# Shaping a minibinder for a DinB-like domain-containing protein

The target is a DinB-like domain-containing protein.

Target sequence: MSFDLDNAIALLERTPASLNELLRDLPKSWTQTTEGDGSWTVYGVVGHLIHGERTDWIPRVKRILEYGESKAFDPFDREAQDRESVGKTLPQLLDEFAAVRAENIATLRALNLHGDDFEKKGTHLRLGTVTLGNLLATWATHDLTHLHQISRIMAHQLREEVGPWTAFLGVLKCNGHSE

Starting binder: SWTPAEEKEVAVVEDVLAKNAEFREKISAYYDKGDDASLRAFAAKYLTPLQVDLLGKWLKKYGNGDPDHR

Predicted complex (target, then binder):
Amino acid sequence: MSFDLDNAIALLERTPASLNELLRDLPKSWTQTTEGDGSWTVYGVVGHLIHGERTDWIPRVKRILEYGESKAFDPFDREAQDRESVGKTLPQLLDEFAAVRAENIATLRALNLHGDDFEKKGTHLRLGTVTLGNLLATWATHDLTHLHQISRIMAHQLREEVGPWTAFLGVLKCNGHSE
Amino acid sequence: SWTPAEEKEVAVVEDVLAKNAEFREKISAYYDKGDDASLRAFAAKYLTPLQVDLLGKWLKKYGNGDPDHR
Repeated sequence: MSFDLDNAIALLERTPASLNELLRDLPKSWTQTTEGDGSWTVYGVVGHLIHGERTDWIPRVKRILEYGESKAFDPFDREAQDRESVGKTLPQLLDEFAAVRAENIATLRALNLHGDDFEKKGTHLRLGTVTLGNLLATWATHDLTHLHQISRIMAHQLREEVGPWTAFLGVLKCNGHSE
Repeated sequence: SWTPAEEKEVAVVEDVLAKNAEFREKISAYYDKGDDASLRAFAAKYLTPLQVDLLGKWLKKYGNGDPDHR
């Protein structure tokens, strides 16, 4: 057994503050622009994090604990933030994300999970059989993949201005897709 | 969102995806390759024509997972 829940929570509880410090008062030229090709704005990414926080992590943990493999996870609506973020400012989204993350961590701790629990299995409609440990590790890694995405979107805004330093800046040369 | 009539048929599609590993794995492989013709032909072995159409819509709506790609 190599999954460490306390280590994952240590990361999960720091993401809202990290996003807040990076993003809260940035001009819209950083937060309302995309990297092209139907990609999202930084604002859109924060909205996505909120939707996942409400509909993905804790509900799927509970699905595994209650049903095991017999009832698959509900599918994730990757476009929900386009509707749910309407009329909100980025500071409001950042505050909302922090509040929901704190609530979810409290719920996760109250479940009192231990080593045997992380081997419990669930069903994902695309990925098949997964474990609770896989899900929780993915929760923490998902934060990192979206921090990478945010970094990529923001770096893209300076892609011309860096001039020849493009050669050294890997964030300008990756497409960000997980494999 | 799905209409009430579609919800019944989508539930069947989701049940097959949940319970049949071969179906799930092949549908996922065809979808990831963008091979719609093979996907539909394979799905028709398990699903009605309406359900095959709804599987296509389902994959468009839910199938890409995390939006950090593409």

Every structure and binding effect described here is computed, not measured.

## Helix 5 and the target's Q149–R152 patch

Should we prioritize the binder change P67D when choosing what to make?

Prediction: Yes, modelled binding rises. Proline at this position in helix 5 has no steady contact with the target. Aspartate packs against the target's Q149, hydrogen-bonds to it and forms a salt bridge with R152, so a negative charge plausibly suits this polar, basic patch. The binder's neighbouring D66 also settles against target H48 and H142. This variant becomes the running best.

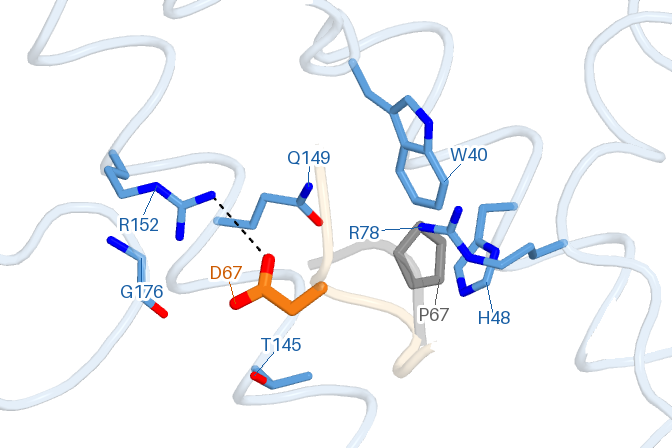
P67D near target Q149 and R152, with the old side chain in gray, the new one in orange and target residues in blue. In every panel, a dashed line is a polar contact in that particular model; the discussion ignores those that don't recur across predictions.

## Around the target's L125–R126 and P75–R78 loops

Is L17Y likely to strengthen binding?

Prediction: No, it probably weakens it greatly. L17, in the binder's first helix, rests against target L125. With tyrosine there, the binder cannot be placed reliably on the target, so we have no new contacts to inspect. The larger ring may simply not fit. Leucine stays.

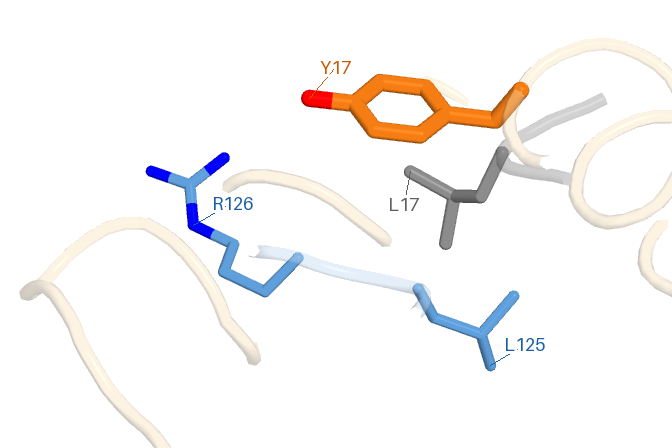
L17Y beside target L125 and R126.

Are S28Q and D68A together expected to enhance affinity or reduce it?

Prediction: They are expected to reduce it sharply. In helix 2, the binder's S28 hydrogen-bonds to the backbone and side chain of target R126, while D68 in helix 5 only grazes target R78. The variant has no dependable bound arrangement, and we cannot tell which change is responsible. Neither is kept.

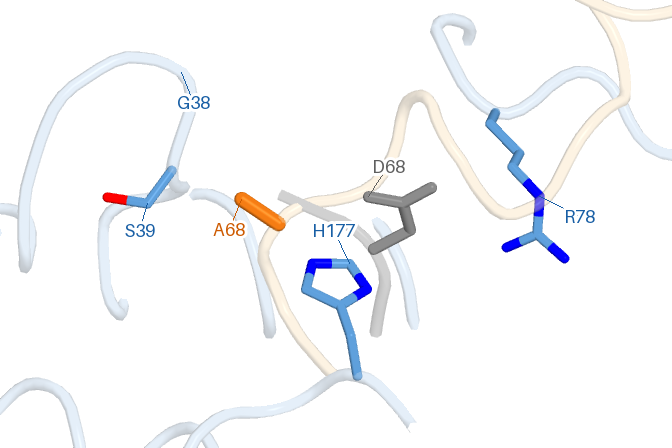
D68A with target G38, S39, R78 and H177.

Does S28W deserve priority among the binders we might make?

Prediction: Yes, computed binding rises by a large margin. Tryptophan gives up serine's hydrogen bonds to target R126, lies against that arginine instead and hydrogen-bonds to the backbone of target L125. An indole offers both a broad face that favors positive groups and an NH donor, which may explain the gain.

The binder also shifts. Its N64 backbone gains a hydrogen bond to target R78, while its L17, W58 and D66 lose contact with target L125, R126 and H48, respectively. S28W joins P67D in the running best.

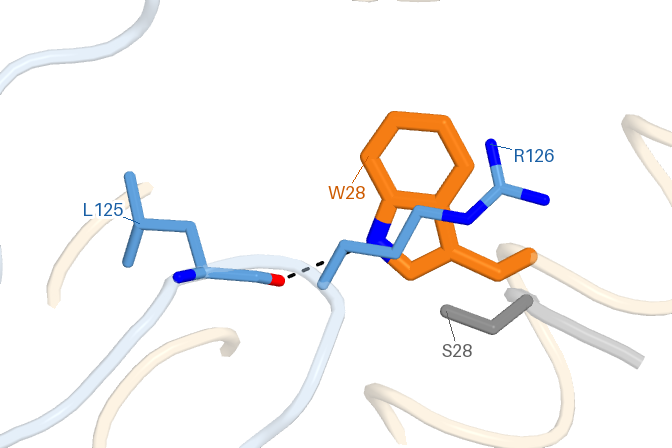
S28W next to target L125 and R126.

Is Y62L likely to tighten binding?

Prediction: No, it probably loosens it. The binder's Y62, in helix 4, spreads across target P75, F76 and D77. Leucine reaches only P75, and the backbone hydrogen bond from binder N64 to target R78 disappears. This loop seems better covered by a long, flat side chain than by a shorter, branched one, and Y62 remains.

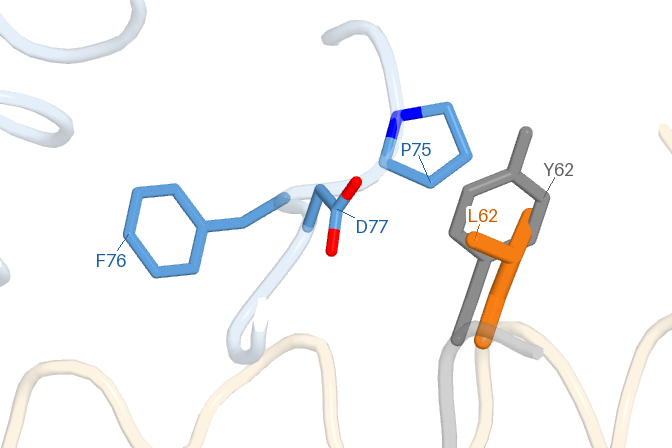
Y62L alongside target P75, F76 and D77.

Should we expect W28N with H69V to raise affinity or lower it?

Prediction: We should expect much lower affinity. Asparagine still touches target R126, but hydrogen-bonds to its backbone instead of that of L125. In helix 5, valine exchanges histidine's contact with target H177 for packing against H146 and Q149. The binder's N64 also loses its hydrogen bond to target R78. This variant alone cannot divide the loss between the changes, and the running best stands.

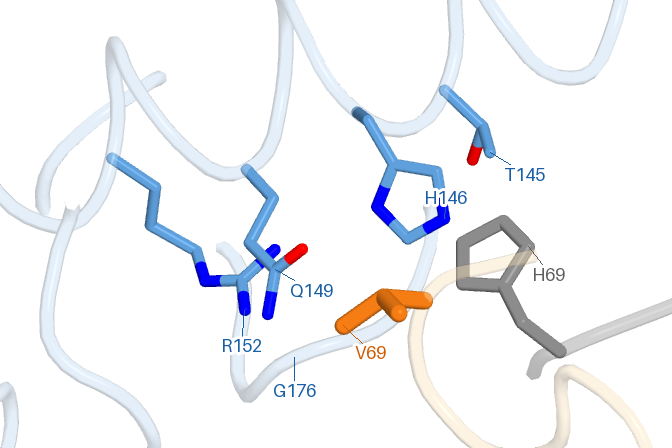
H69V near target H146, Q149 and R152, with the old binder laid onto the new pose.

Would W28N by itself be worth prioritizing?

Prediction: No, predicted binding falls steeply. Asparagine packs against target R126 and hydrogen-bonds to its backbone and side chain, but tryptophan's bond to the L125 backbone is gone. Binder R24 also leaves target L125, and binder K61 loses its salt bridge with target D77. W28N is therefore enough for a large loss, suggesting that extra polar contacts do not replace the ring. W28 stays.

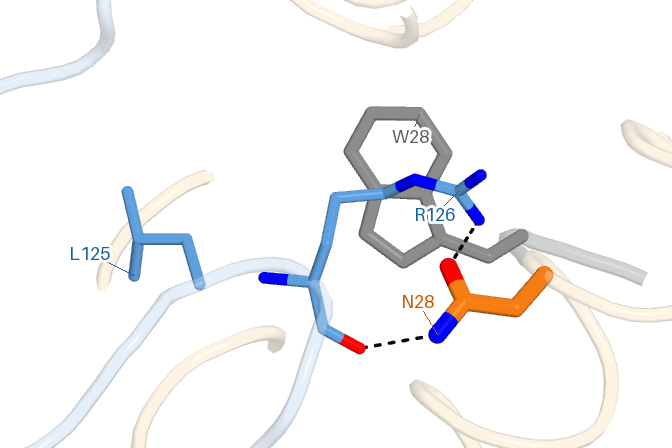
W28N with target L125 and R126.

## Helix 5 and the binder's tail

Are H69Y and R70Q together likely to strengthen binding?

Prediction: No, the pair is probably neutral. In the running best, binder H69 rests on target H177, and the terminal R70 lies against target S39 and W40. Afterwards, tyrosine only brushes target H146 and glutamine only brushes target R152. The thinner contacts do not explain why the outcome holds level. The pair is not carried forward.

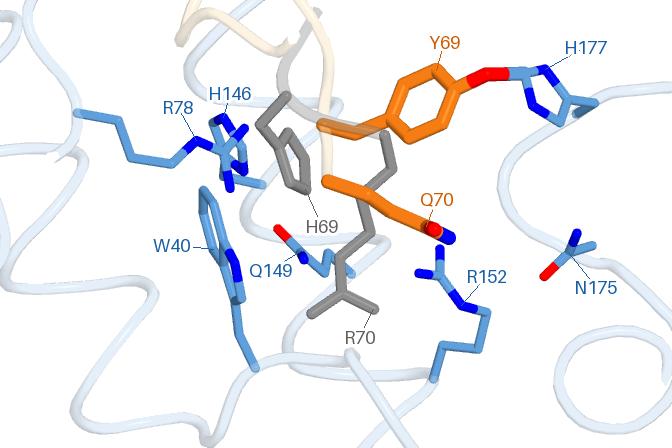
H69Y and R70Q among target W40, H146, R152 and H177.

Is R70Q alone expected to be affinity-enhancing or affinity-reducing?

Prediction: It is expected to be neither. The binder moves, and its last residue leaves target S39 and W40. Glutamine packs against and hydrogen-bonds to target R126, its backbone bonds to target H124, and binder K61 gains a salt bridge with target E79. The tail may be able to trade one resting place for another at little cost. The running best keeps R70.

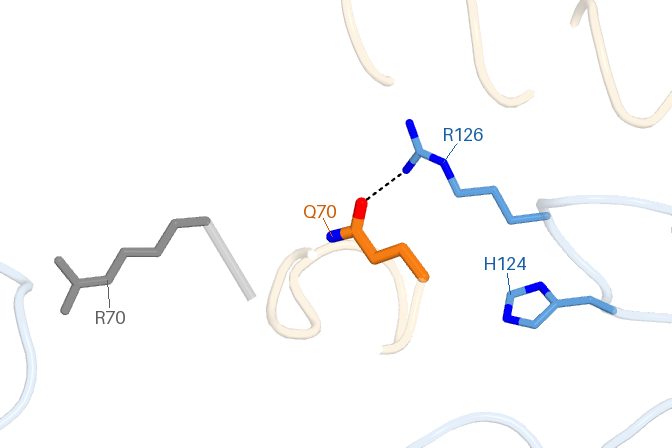
R70Q by target H124 and R126, with the old binder superimposed on the new pose.

Should a variant with G65Y and H69Y move up our queue?

Prediction: Yes, modelled binding improves. Binder G65 only skims target F76 and R78, whereas Y65 packs against target H124 and R126. At position 69, contact with target H177 gives way to packing against H142 and a hydrogen bond from the binder's backbone to T145.

As the pose shifts, binder D68 meets target H48 through packing and a backbone hydrogen bond. Binder K61 switches its salt bridge from target D77 to E79, and binder Y62 also leaves D77. A ring at 65 may fill space that glycine leaves empty, but the gain belongs to the pair. Both changes enter the running best.

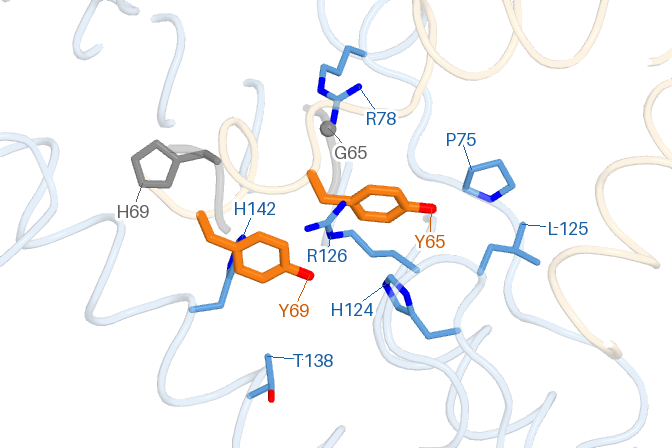
G65Y and H69Y near target H124, R126 and H142, with the old binder laid onto the new pose.

## Helices 2, 4 and 5 around target R126

Is R24Y likely to improve binding?

Prediction: No, it probably makes it far weaker. The binder's R24, in helix 2, lies along target L125, R126 and G128. Tyrosine keeps the packing with R126 and G128 and hydrogen-bonds to their backbones, but leaves L125, which binder L17 and W28 now pack against. Farther away, binder K61 loses its salt bridge with target E79, and binder R70 loses its backbone bond to target R152. These mixed contacts do not clearly explain so large a drop, though arginine's flexibility or charge may matter. R24 is retained.

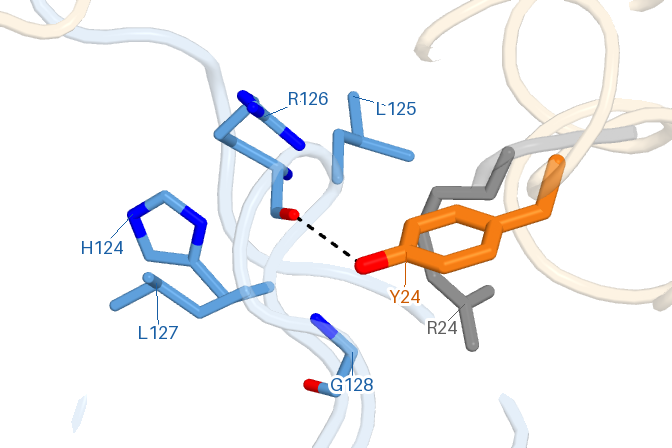
R24Y along target L125, R126 and G128.

Which way is affinity expected to move with W28N and R70Q?

Prediction: It is expected to fall a long way. Asparagine again hydrogen-bonds to target R126 in place of the L125 backbone. Binder R70, which now contacts target R152 and H177, becomes a glutamine that scarcely reaches target D37 and S39. The shifted binder gains some contacts but loses others, including R24's packing against target R126. Given the earlier single changes, W28N is the likelier cause. Neither change is adopted.

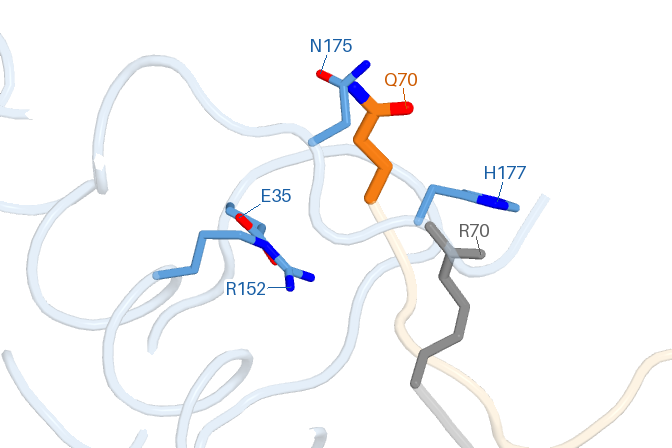
R70Q with target E35, R152, N175 and H177, the old binder overlaid on the new pose.

Should we give Y65S priority?

Prediction: No, computed binding declines. Serine touches target F76 instead of covering H124 and R126. Binder D66 gains a salt bridge with target R126, but the backbone of binder D68 loses its hydrogen bonds to target H48 and H142. This single change supports a role for Y65 itself, perhaps in both packing and positioning helix 5. Tyrosine stays.

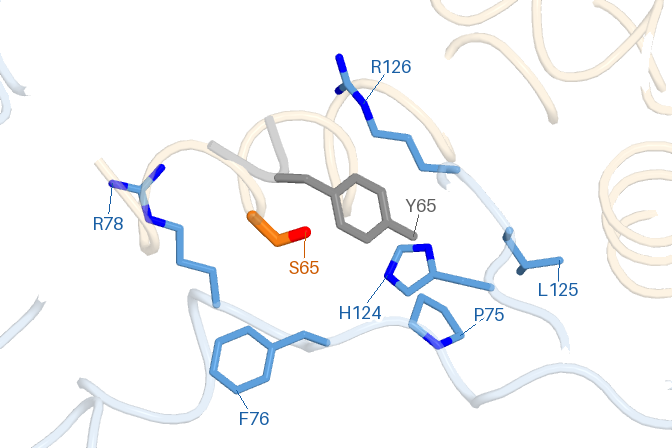
Y65S among target F76, H124 and R126.

Is W28Q likely to make binding stronger?

Prediction: No, it is probably much weaker. Glutamine lies against target R126 but does not reproduce tryptophan's hydrogen bond to the L125 backbone. The salt bridges from binder D32 to target R126 and from binder K61 to target E79 are lost, as is binder D68's backbone bond to target H48. A longer amide apparently cannot stand in for the indole either, and the running best is unchanged.

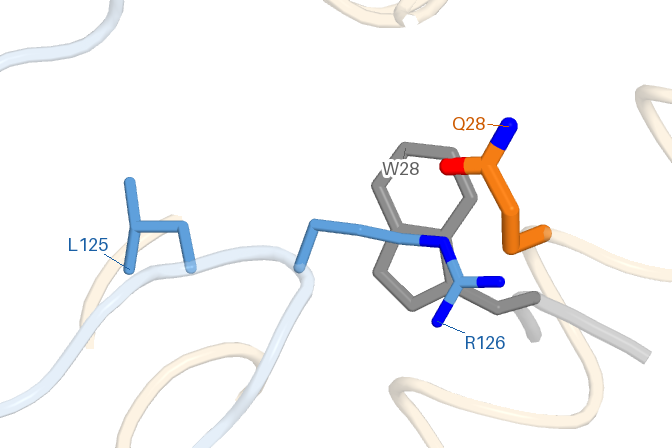
W28Q beside target L125 and R126.

Are W28S and Y65G, which restore the starting residues at both positions, expected to enhance or reduce affinity?

Prediction: A large reduction is expected. Serine recovers its hydrogen bonds to target R126, and glycine's backbone bonds to target R78. The pose shifts and earlier contacts return, including binder L17 against target L125, while binder D68 comes away from target H48 and F76. The restored contacts seem not to make up for taking both rings off R126, although we cannot separate their shares here. The variant is set aside.

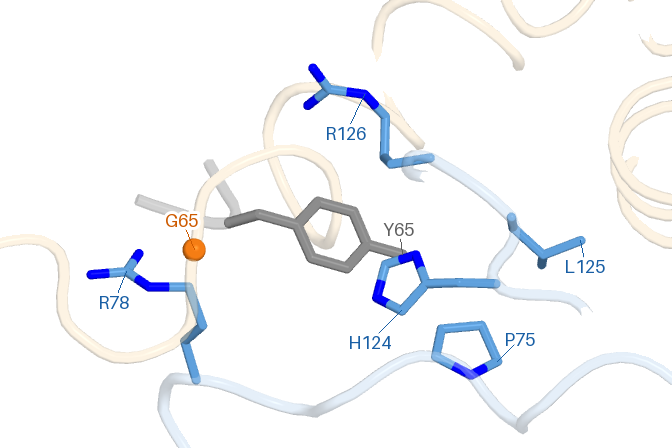
Y65G near target R78, H124 and R126.

Is G63S with Y65Q a variant to put forward for making?

Prediction: No, predicted binding drops heavily. Binder G63, in helix 4, has only a glancing contact with target R78, whereas S63 bonds through its backbone to target R126. Glutamine at 65 packs against target P75 and H124 but not R126. The binder shifts, losing the contacts of its K61 with target E79 and its D68 with target H48. Losing the ring, losing glycine's backbone freedom, or both could be responsible. Neither change is kept.

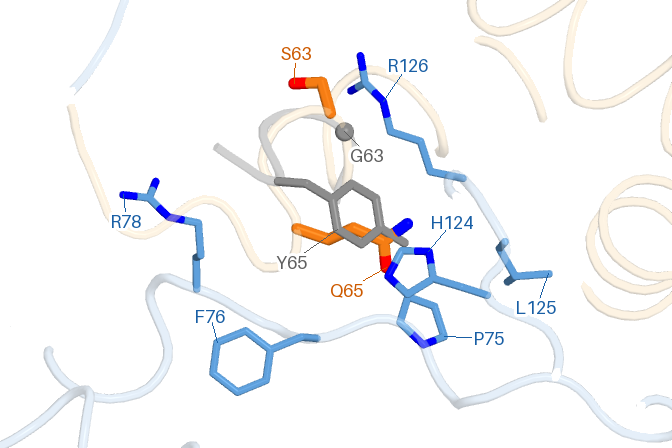
G63S and Y65Q with target P75, R78, H124 and R126.

Is Y65L likely to strengthen binding?

Prediction: No, it probably weakens it. Leucine holds on to target R126 but no longer packs against H124. Hydrophobic bulk alone seems insufficient here, where a flat aromatic side chain can reach both the histidine and the arginine. The running best keeps Y65.

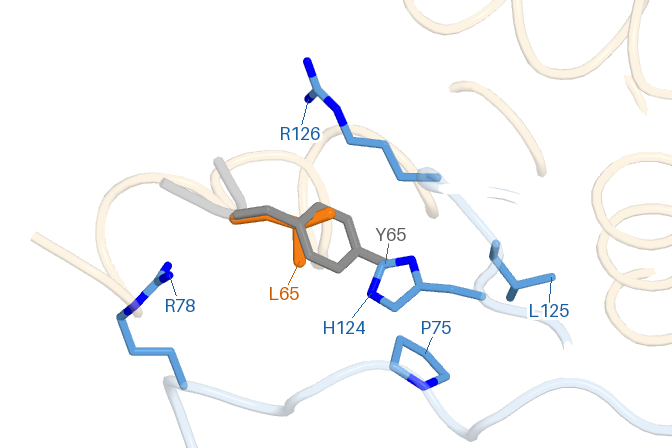
Y65L next to target H124, L125 and R126.

## The whole interface

The best design overall carries S28W, G65Y, P67D and H69Y. It is predicted to bind far better than the start, and its interface is modelled with confidence.

Final binder: SWTPAEEKEVAVVEDVLAKNAEFREKIWAYYDKGDDASLRAFAAKYLTPLQVDLLGKWLKKYGNYDDDYR

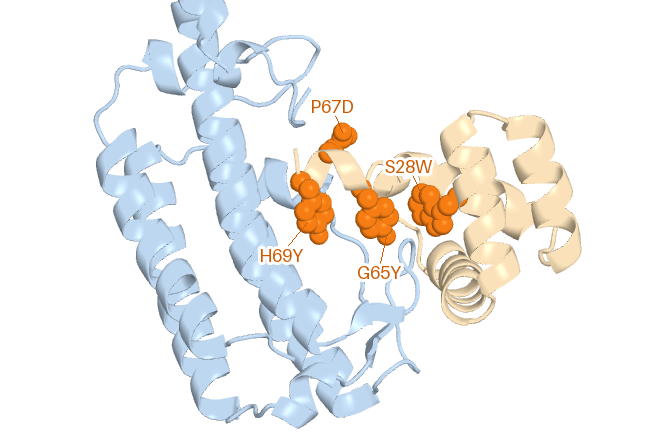
The final complex, with the target in pale blue, the binder in pale orange and side chains that differ from the start as orange spheres.

What does this target want from a binder? Above all, the predictions favor aromatic side chains around its H124–R126 loop. Binder W28 covers R126 and bonds to the L125 backbone, while binder Y65 spans H124 and R126. Arginine is favored over tyrosine at binder position 24. The binder's E14, D32 and W58 also contact this loop, though no variant tests them.

On the target's P75–E79 stretch, the predictions favor tyrosine over leucine at binder position 62, flanked by polar contacts from K61 and N64. In helix 5, binder D68 engages target H48, H142, H146 and R78, and binder Y69 meets target H142 and T145, but neither position is changed alone. Aspartate is favored over proline at 67, although its early contacts with target Q149 and R152 are not evident in the final pose. Position 70 tolerates arginine or glutamine when tested alone.

The predictions argue against small or amide side chains at 28, serine or leucine at 65, leucine at 62, and tyrosine at 17 or 24. They favor rings only at particular sites, and at position 28 added hydrogen bonds do not compensate for losing one.